# Shaping a minibinder for a BadF/BadG/BcrA/BcrD type ATPase domain

How does a small protein hold on to a surface that mixes backbone hydrogen-bonding groups, greasy side chains and charges? Each needs a different partner, and any polar group that is buried must be compensated for the water it loses. That is the problem posed by this ATPase BadF/BadG/BcrA/BcrD type domain-containing protein from ecological metagenomes.

The target sequence, possibly a single domain of the protein: MIVAGLDIGSLTIKTLILEDEKIKSFTIIPAGADVNKLTRDCLEMTLKKSGDDLKNLSSIVATGYGRINIPFSDKSITEITCHALGANWLNPKTRTVIDIGGQDSKVISIDKNGRVVDFIMNDKCAAGTGRFLEVMAIGKL

The starting 80-residue minibinder: EKFDRITIIISEDDNGDPTFTIIFESEDEIVVLEVEPSSSLDLTDFARELKKSMNPDDVEKLLKGAKGGVIRKARFRERQ

Co-folded model of the target and the binder:
Amino acid sequence: MIVAGLDIGSLTIKTLILEDEKIKSFTIIPAGADVNKLTRDCLEMTLKKSGDDLKNLSSIVATGYGRINIPFSDKSITEITCHALGANWLNPKTRTVIDIGGQDSKVISIDKNGRVVDFIMNDKCAAGTGRFLEVMAIGKL
Amino acid sequence: EKFDRITIIISEDDNGDPTFTIIFESEDEIVVLEVEPSSSLDLTDFARELKKSMNPDDVEKLLKGAKGGVIRKARFRERQ
Repeated sequence: MIVAGLDIGSLTIKTLILEDEKIKSFTIIPAGADVNKLTRDCLEMTLKKSGDDLKNLSSIVATGYGRINIPFSDKSITEITCHALGANWLNPKTRTVIDIGGQDSKVISIDKNGRVVDFIMNDKCAAGTGRFLEVMAIGKL
Repeated sequence: EKFDRITIIISEDDNGDPTFTIIFESEDEIVVLEVEPSSSLDLTDFARELKKSMNPDDVEKLLKGAKGGVIRKARFRERQ
């Protein structure tokens, strides 16, 4: 089973091909005005790298800021949900994910199945990032 | 400052002690630090350094000053 993941961010667009839980290929390009076209172009580049065809994909899942502008995706899922699932995929014993972006920070608590239990966002990431790390570290001790 | 995003994944080892994976992302590069932090790691200094630089080399330097330190480092680049 071959699936594609699309991350449409404000700065970059990323596409990735996964087959049987193994990463086959990925591509990262700068974001731009025509999100739909850029994301399709990025996905086509990634498919070419792995030698796959678009019609061989069982599912296309979009996330990120621009996910709602992608009509060819089968599902749109929030970044928080994708961070939780991705972190669980990397390490099944993961319970906390901290995401420090340019303008905001998120702390995400997850269960053993990679499902979000709770999350906190901080709009003033420059002022509050250290406090978020302290809270999460104390919680794990 | 090259890196736009940092993701910190906090997990447990087999003994229930915390382990950290730190992922630094830019437009064309991903650096992954797998960290076995010790009880001597100052989380305030760690957070301050992340906020200041968002640079894996600076974070690695800070971690080498604590017991445990960086266990594994991996770097991935998009082909031009």

Every structure and outcome here reflects how a predictive model sees the interface, and none comes from an experiment.

At the outset, the binder's first strand pairs with the target's backbone between Arg95 and Ile100, while binder Arg5 forms salt bridges with target Glu79 and Asp99. Each variant mutates the binder and is compared with the best design so far, which changes only when a variant improves on it.

## The loops and the second strand

Problem: Binder Met54, in a loop, grazes target Ile100. What does changing methionine 54 to lysine do?

Solution: The mutation is predicted to be harmless. The lysine finds no lasting partner, so the methionine's light touch probably contributes little. Met54 stays.

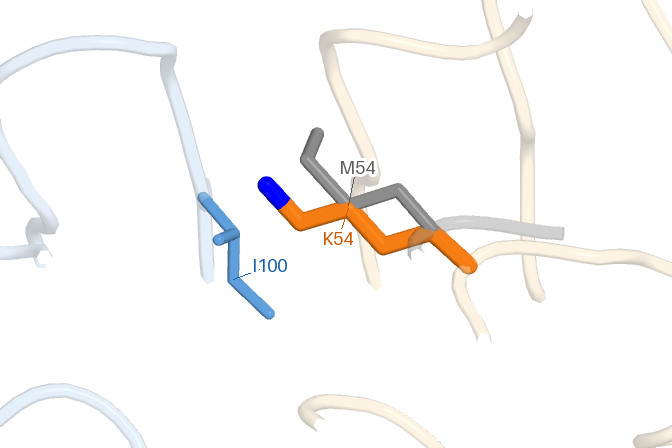
Methionine 54 to lysine near target Ile100, with the old side chain gray, the new one orange and target residues blue. The close-ups each come from a single predicted structure, whose polar contacts are dashed; only those that persist from model to model count as bonds in the text.

Problem: On the binder's second strand, Ile23 just reaches target Leu90. How does isoleucine 23 to tyrosine fare?

Solution: Predicted binding is about the same. The larger ring rests against Leu90, but the added contact brings no evident advantage and is not kept.

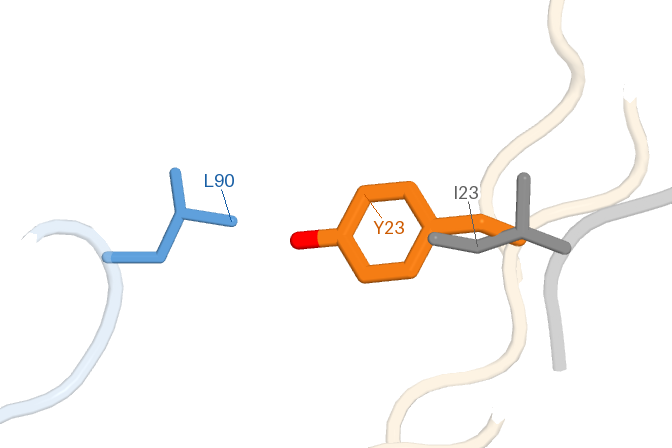
Isoleucine 23 to tyrosine beside target Leu90.

Problem: Binder Glu25, on the same strand, forms a salt bridge with target Lys14. What follows from glutamate 25 to aspartate?

Solution: This is predicted to be harmless, and Glu25 remains. The shorter acid loses the bridge, while binder Arg5 settles against target Asp99. The bridge seems dispensable, perhaps because water solvates these charges about as well as they satisfy each other.

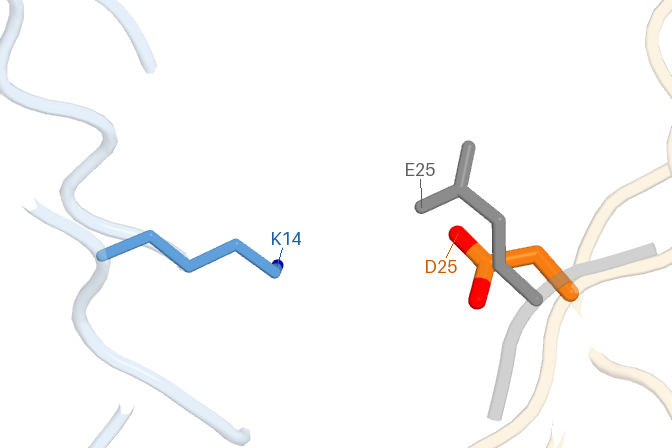
Glutamate 25 to aspartate near target Lys14.

Problem: Binder Glu78, in a loop, pairs with target Lys49. What is the effect of glutamate 78 to leucine?

Solution: The prediction hardly changes, so the leucine is not adopted. It gives up the salt bridge and lies against target Ile28, apparently an even trade of charge pairing for hydrophobic contact.

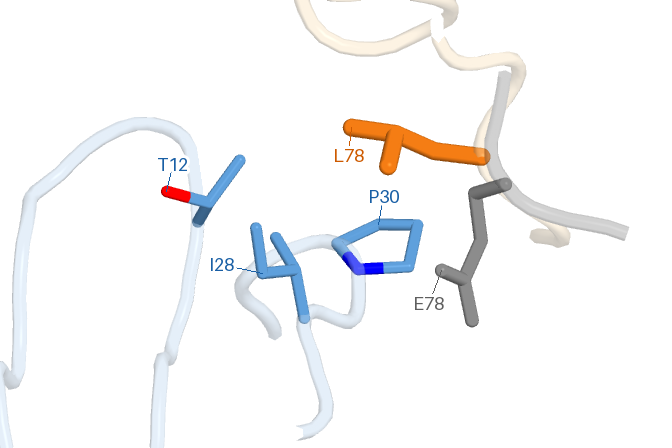
Glutamate 78 to leucine near target Thr12, Ile28 and Pro30, with the old binder laid onto the new pose.

Problem: Binder Ile23 brushes target Leu90, and binder Glu25 bridges to target Lys14. What if isoleucine 23 to leucine is combined with glutamate 25 to histidine?

Solution: The pair is predicted to be harmless and is not carried forward. Neither new residue holds a steady contact. Elsewhere, binder Arg5 loses its bridge to target Glu79 and binder Thr7 gains a hydrogen bond to target Asp99. The Lys14 bridge again looks optional.

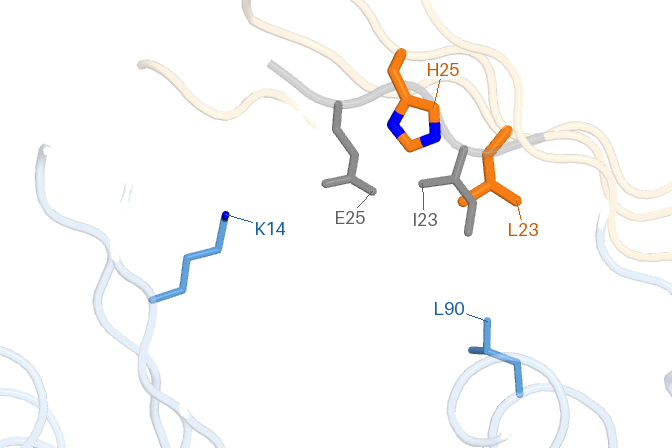
Isoleucine 23 to leucine and glutamate 25 to histidine, with target Lys14 and Leu90.

## The pairing strand and its neighbors

Problem: Binder Ile9, on the first strand, sits against target Ala87 and Thr94, while binder Phe20, on the second, has no consistent partner. What do isoleucine 9 to histidine and phenylalanine 20 to leucine do together?

Solution: They are predicted to improve binding, and this variant becomes the best design so far. His9 keeps the old contacts and adds target Val97, while Leu20 reaches target Leu141. A flat ring and a flexible aliphatic group may each fit their spots more closely, but the credit cannot be divided.

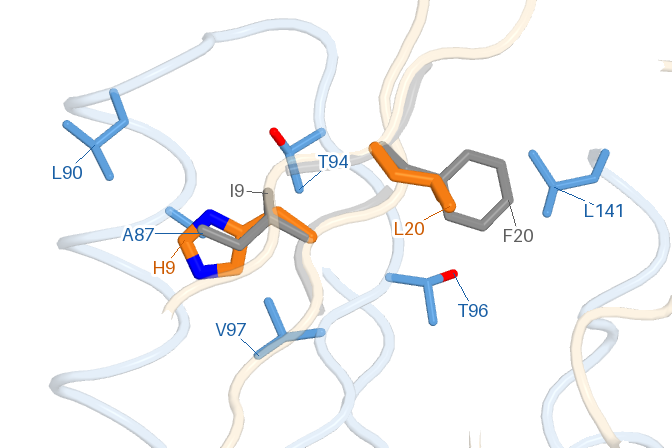
Isoleucine 9 to histidine and phenylalanine 20 to leucine, with target Ala87, Thr94, Val97 and Leu141.

Problem: Binder Leu20 now rests on target Leu141, and binder Phe76, on the fourth strand, skims target Phe26. What comes of leucine 20 to lysine with phenylalanine 76 to glutamine?

Solution: The variant is predicted to be very harmful and is discarded. The binder shifts on the target, Lys20 has no stable contact, and Gln76 ends up against target Asp7. Replacing hydrophobic groups with polar ones plausibly unseats the binder, though either mutation could be responsible.

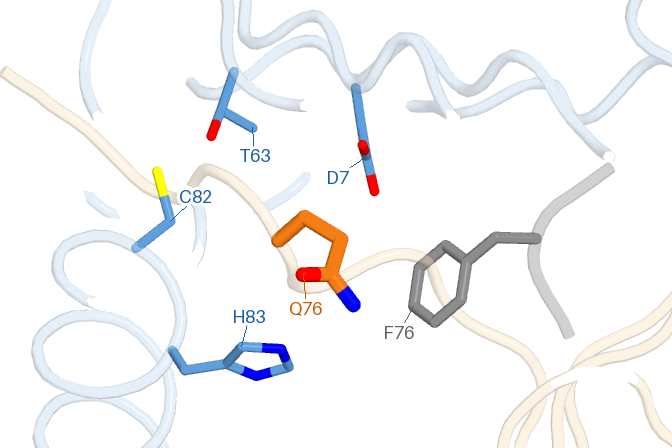
Phenylalanine 76 to glutamine near target Asp7, Thr63, Cys82 and His83, with the old binder laid onto the new pose.

Problem: At the end of the binder's first strand, Glu12 lightly touches target Asn91 and Lys93, and Asp13 grazes that same lysine. How do glutamate 12 to isoleucine and aspartate 13 to asparagine fare?

Solution: Together they are predicted to impair binding, so both acids stay. The replacements still only brush Lys93. Removing negative charge beside a lysine may weaken an attraction that needs no close contact.

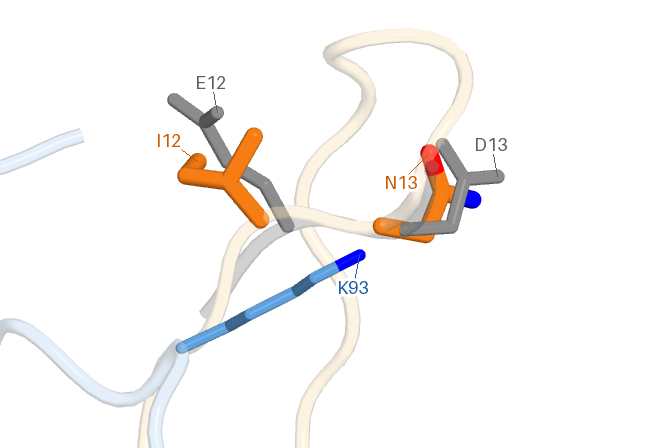
Glutamate 12 to isoleucine and aspartate 13 to asparagine beside target Lys93.

Problem: Binder Ile10 pairs through its backbone with target Arg95 and Thr96, and its side chain meets target Thr96 and Leu141. Thr44, in the binder's helix, lies against target Gly130 and Leu133. What happens with isoleucine 10 to threonine plus threonine 44 to histidine?

Solution: This combination is predicted to be harmful and is dropped. Thr10 preserves the backbone pairing and adds a hydrogen bond to Thr96, but loses Leu141. His44 keeps Leu133 and loses Gly130. The cost could come from reduced hydrophobic contact at binder position 10, excess bulk at 44, or both.

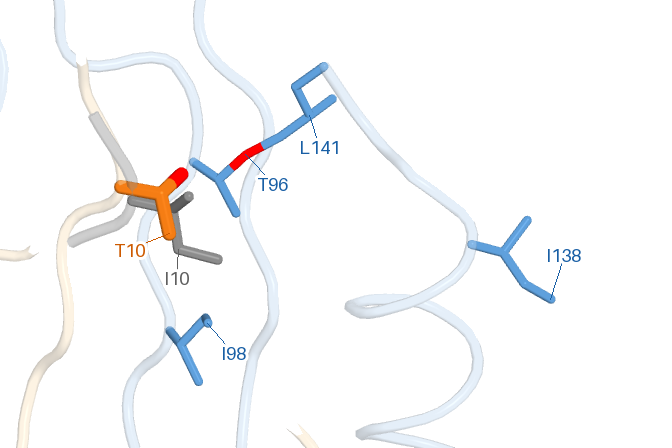
Isoleucine 10 to threonine, with target Thr96, Ile98, Ile138 and Leu141.

## Target Phe26 to Pro30, and the binder's helix

Problem: Arg77, on the binder's fourth strand, makes no regular contact with the target. What does arginine 77 to leucine do?

Solution: It is predicted to be harmless, and the arginine stays. Leu77 leans on target Phe26, while the salt bridges from binder Asp14 to target Lys93 and from binder Glu78 to target Lys49 disappear. Gains and losses may cancel.

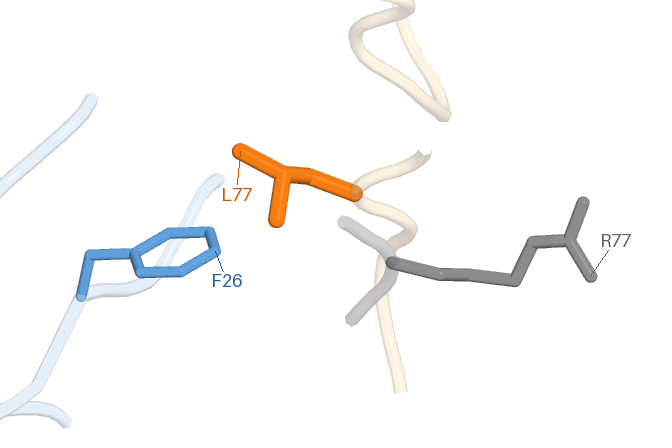
Arginine 77 to leucine beside target Phe26.

Problem: Binder Glu27, in a loop, is just within reach of target Thr12 and Ile28. How does glutamate 27 to isoleucine turn out?

Solution: The mutation is predicted to impair binding and is set aside. Yet Ile27 lies against target Ile28, Ile29 and Pro30, so its contacts do not explain the result. A side chain that branches next to the backbone may suit this loop poorly.

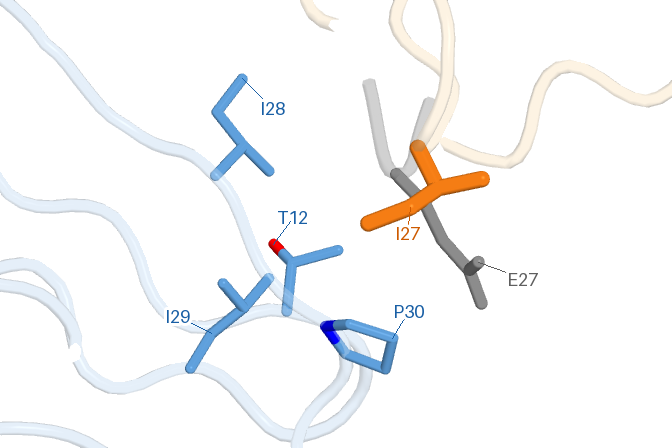
Glutamate 27 to isoleucine, with target Thr12, Ile28, Ile29 and Pro30.

Problem: Binder Phe76 makes only glancing contact with target Phe26. What about phenylalanine 76 to leucine?

Solution: The change is predicted to be harmless, and Phe76 is retained. Leucine sits against Phe26, which suggests that a nonpolar side chain serves here without needing an aromatic ring.

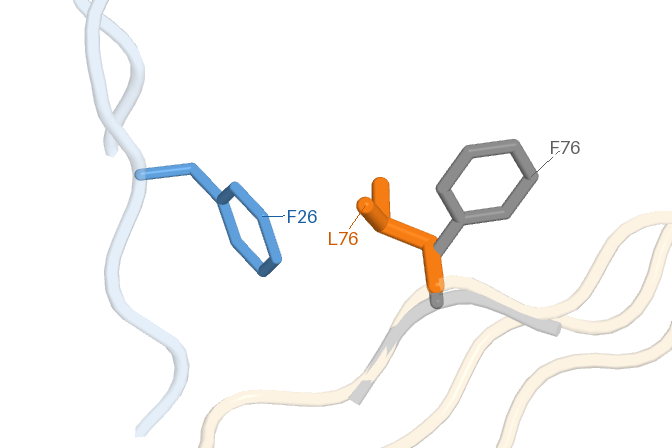
Phenylalanine 76 to leucine beside target Phe26.

Problem: Leu43, in the binder's helix, nestles against target Ile138 and Leu141. What is the result of leucine 43 to arginine?

Solution: This single mutation is predicted to impair binding severely and is rejected. The binder moves, and Arg43 holds no steady contact. A charged guanidinium group is costly to bury against aliphatic side chains, so the leucine probably acts as a hydrophobic anchor.

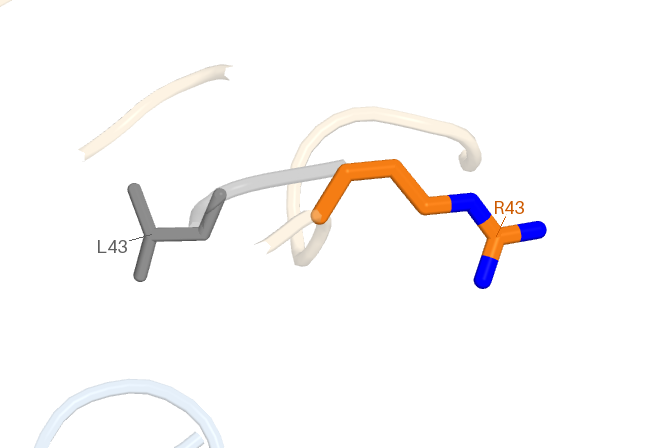
Leucine 43 to arginine, with the old binder laid onto the new pose and no target residue close enough to draw.

## Across the strand, loop and helix contacts

Problem: Binder His9 spans target Ala87, Thr94 and Val97. What does histidine 9 to threonine do?

Solution: It is predicted to be harmful, so His9 stays. Threonine keeps only Val97, and nearby binder Ser11 switches its hydrogen bond from target Thr94 to Asn91. The smaller side chain likely leaves this spot underfilled.

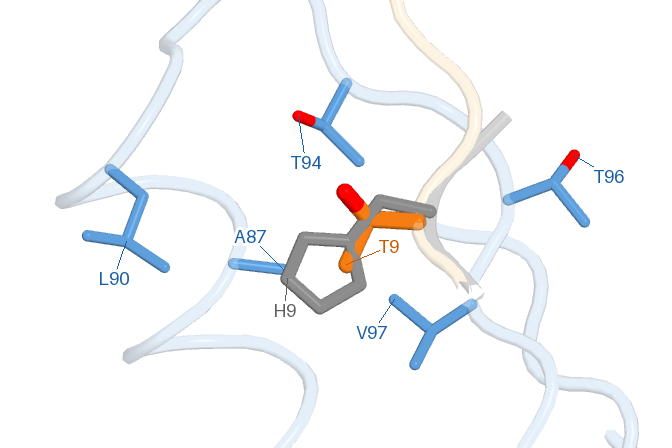
Histidine 9 to threonine, with target Ala87, Thr94 and Val97.

Problem: In the best design so far, binder Glu78 hydrogen-bonds to the backbone of target Ile28 as well as pairing with target Lys49. How does glutamate 78 to asparagine compare?

Solution: The mutation is predicted to be helpful and is carried forward. Asn78 gives up the salt bridge but keeps the hydrogen bond and rests against Ile28, while binder Ile10 gains contact with target Ile98. Asparagine may succeed by combining the Ile28 contact that leucine also makes with a polar group able to bond to the backbone.

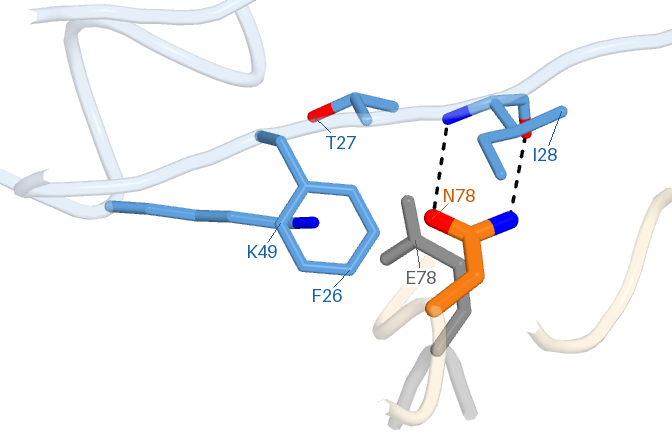
Glutamate 78 to asparagine, with target Phe26, Thr27, Ile28 and Lys49.

Problem: Binder Thr44 now touches target Leu133 and hydrogen-bonds to its backbone. What follows from threonine 44 to alanine?

Solution: Binding is predicted to stay about level, and Thr44 remains. Alanine cannot make the side-chain hydrogen bond but fits against target Gly130, Leu133 and Glu134. A small residue seems sufficient where these helices meet.

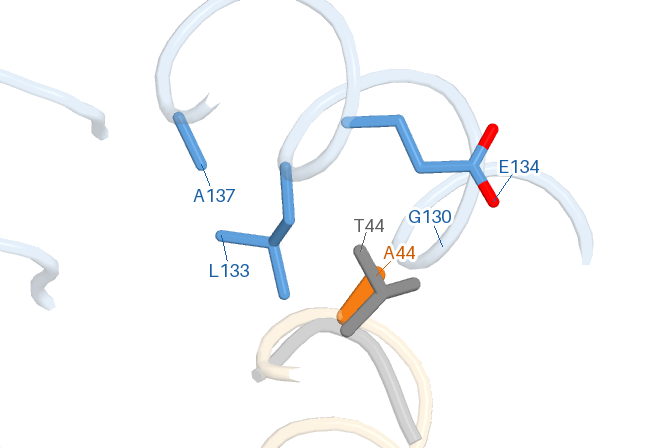
Threonine 44 to alanine, with target Gly130, Leu133, Glu134 and Ala137.

Problem: Binder Asp14, in the loop after the first strand, forms a salt bridge with target Lys93. What happens with aspartate 14 to tyrosine?

Solution: The variant is predicted to impair binding and is not kept. Tyrosine only skims Lys93, and binder Ile10 and Lys51 lose their respective contacts with target Ile98 and Ile100. The bridge also vanishes harmlessly in the Leu77 variant, so the cause may be the missing negative charge or the added bulk more than the bridge itself.

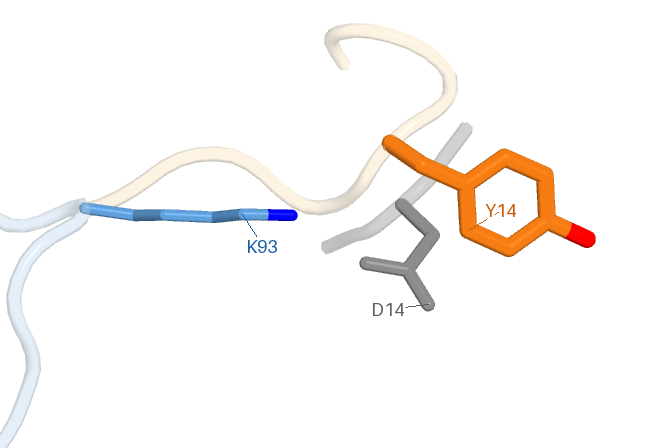
Aspartate 14 to tyrosine beside target Lys93.

Problem: Binder Glu27 now rests on target Pro30. What is the effect of glutamate 27 to methionine?

Solution: Methionine is predicted to improve binding and joins the best design so far. It covers target Ile28, Ile29 and Pro30, just as isoleucine does. Its flexible, unbranched chain may reach this hydrophobic patch with less strain, although binder Asn78 is present only in this comparison and could also matter.

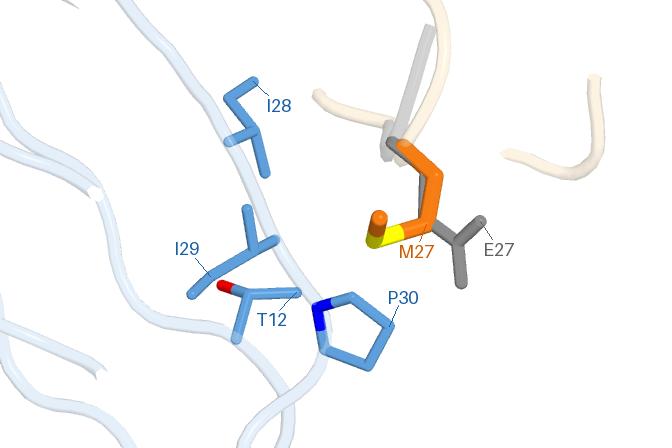
Glutamate 27 to methionine, with target Thr12, Ile28, Ile29 and Pro30.

Problem: Binder His9 contacts target Ala87, Thr94 and Val97, and binder Glu12 lies against target Lys93. How do histidine 9 to phenylalanine and glutamate 12 to valine fare together?

Solution: The pair is predicted to be harmful and is dropped. Phe9 keeps the histidine's contacts and adds target Leu90, while Val12 leaves Lys93 for target Leu141. Both variants that remove Glu12 lose ground, which hints that its charge matters, but neither tests it alone.

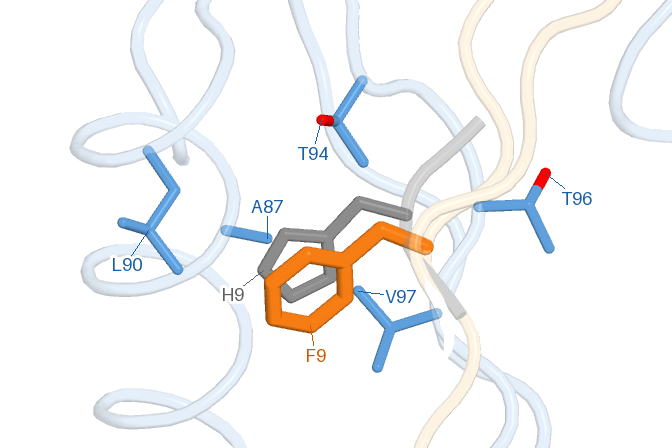
Histidine 9 to phenylalanine, with target Ala87, Leu90, Thr94 and Val97.

## The whole interface

The overall best design carries isoleucine 9 to histidine, phenylalanine 20 to leucine, glutamate 27 to methionine and glutamate 78 to asparagine. It is predicted to bind far better than the starting design, and its interface is modelled with confidence.

Its sequence: EKFDRITIHISEDDNGDPTLTIIFESMDEIVVLEVEPSSSLDLTDFARELKKSMNPDDVEKLLKGAKGGVIRKARFRNRQ

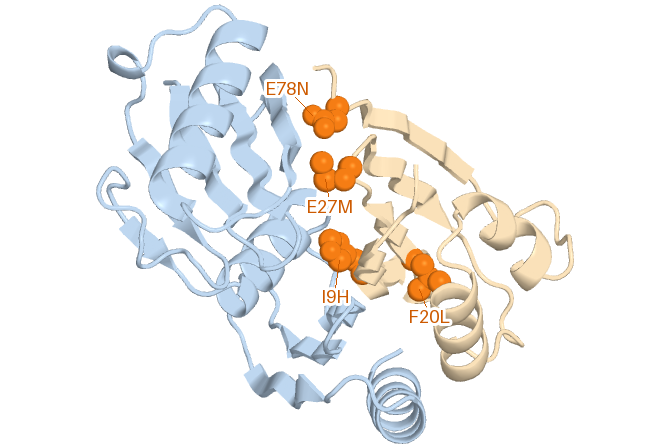
The final complex, with the target pale blue, the binder pale orange and the side chains that differ from the start as orange spheres.

## What this target wants from a binder

The modelled interface rests on strand pairing: binder Ile6, Ile8 and Ile10 make backbone hydrogen bonds with target Ile100, Ile98, Thr96 and Arg95. Binder Arg5, never mutated here, adds salt bridges to target Glu79 and Asp99. Along this strand, the predictions favor histidine at binder position 9, spanning target Ala87, Thr94 and Val97, and tentatively a hydrophobic residue at 10. They also lean toward keeping the binder's acids at 12 to 14, near target Lys93.

On the target's Phe26 to Pro30 stretch, the predictions favor a flexible methionine at binder position 27 and a short amide at 78, with phenylalanine or leucine at 76. They support leucine at binder position 43 and, less certainly, at 20, although neither is among the final model's main contacts. A small residue suffices at 44, and the substitutions tried at 23, 25, 54 and 77 make little difference.

The predictions argue most strongly against arginine at binder position 43 and the combination of lysine at 20 with glutamine at 76. They also disfavor threonine at 9, tyrosine at 14 and isoleucine at 27. Extra hydrophobic contact alone is an unreliable guide: what they appear to favor is a side chain whose shape and polarity both suit its patch of the target.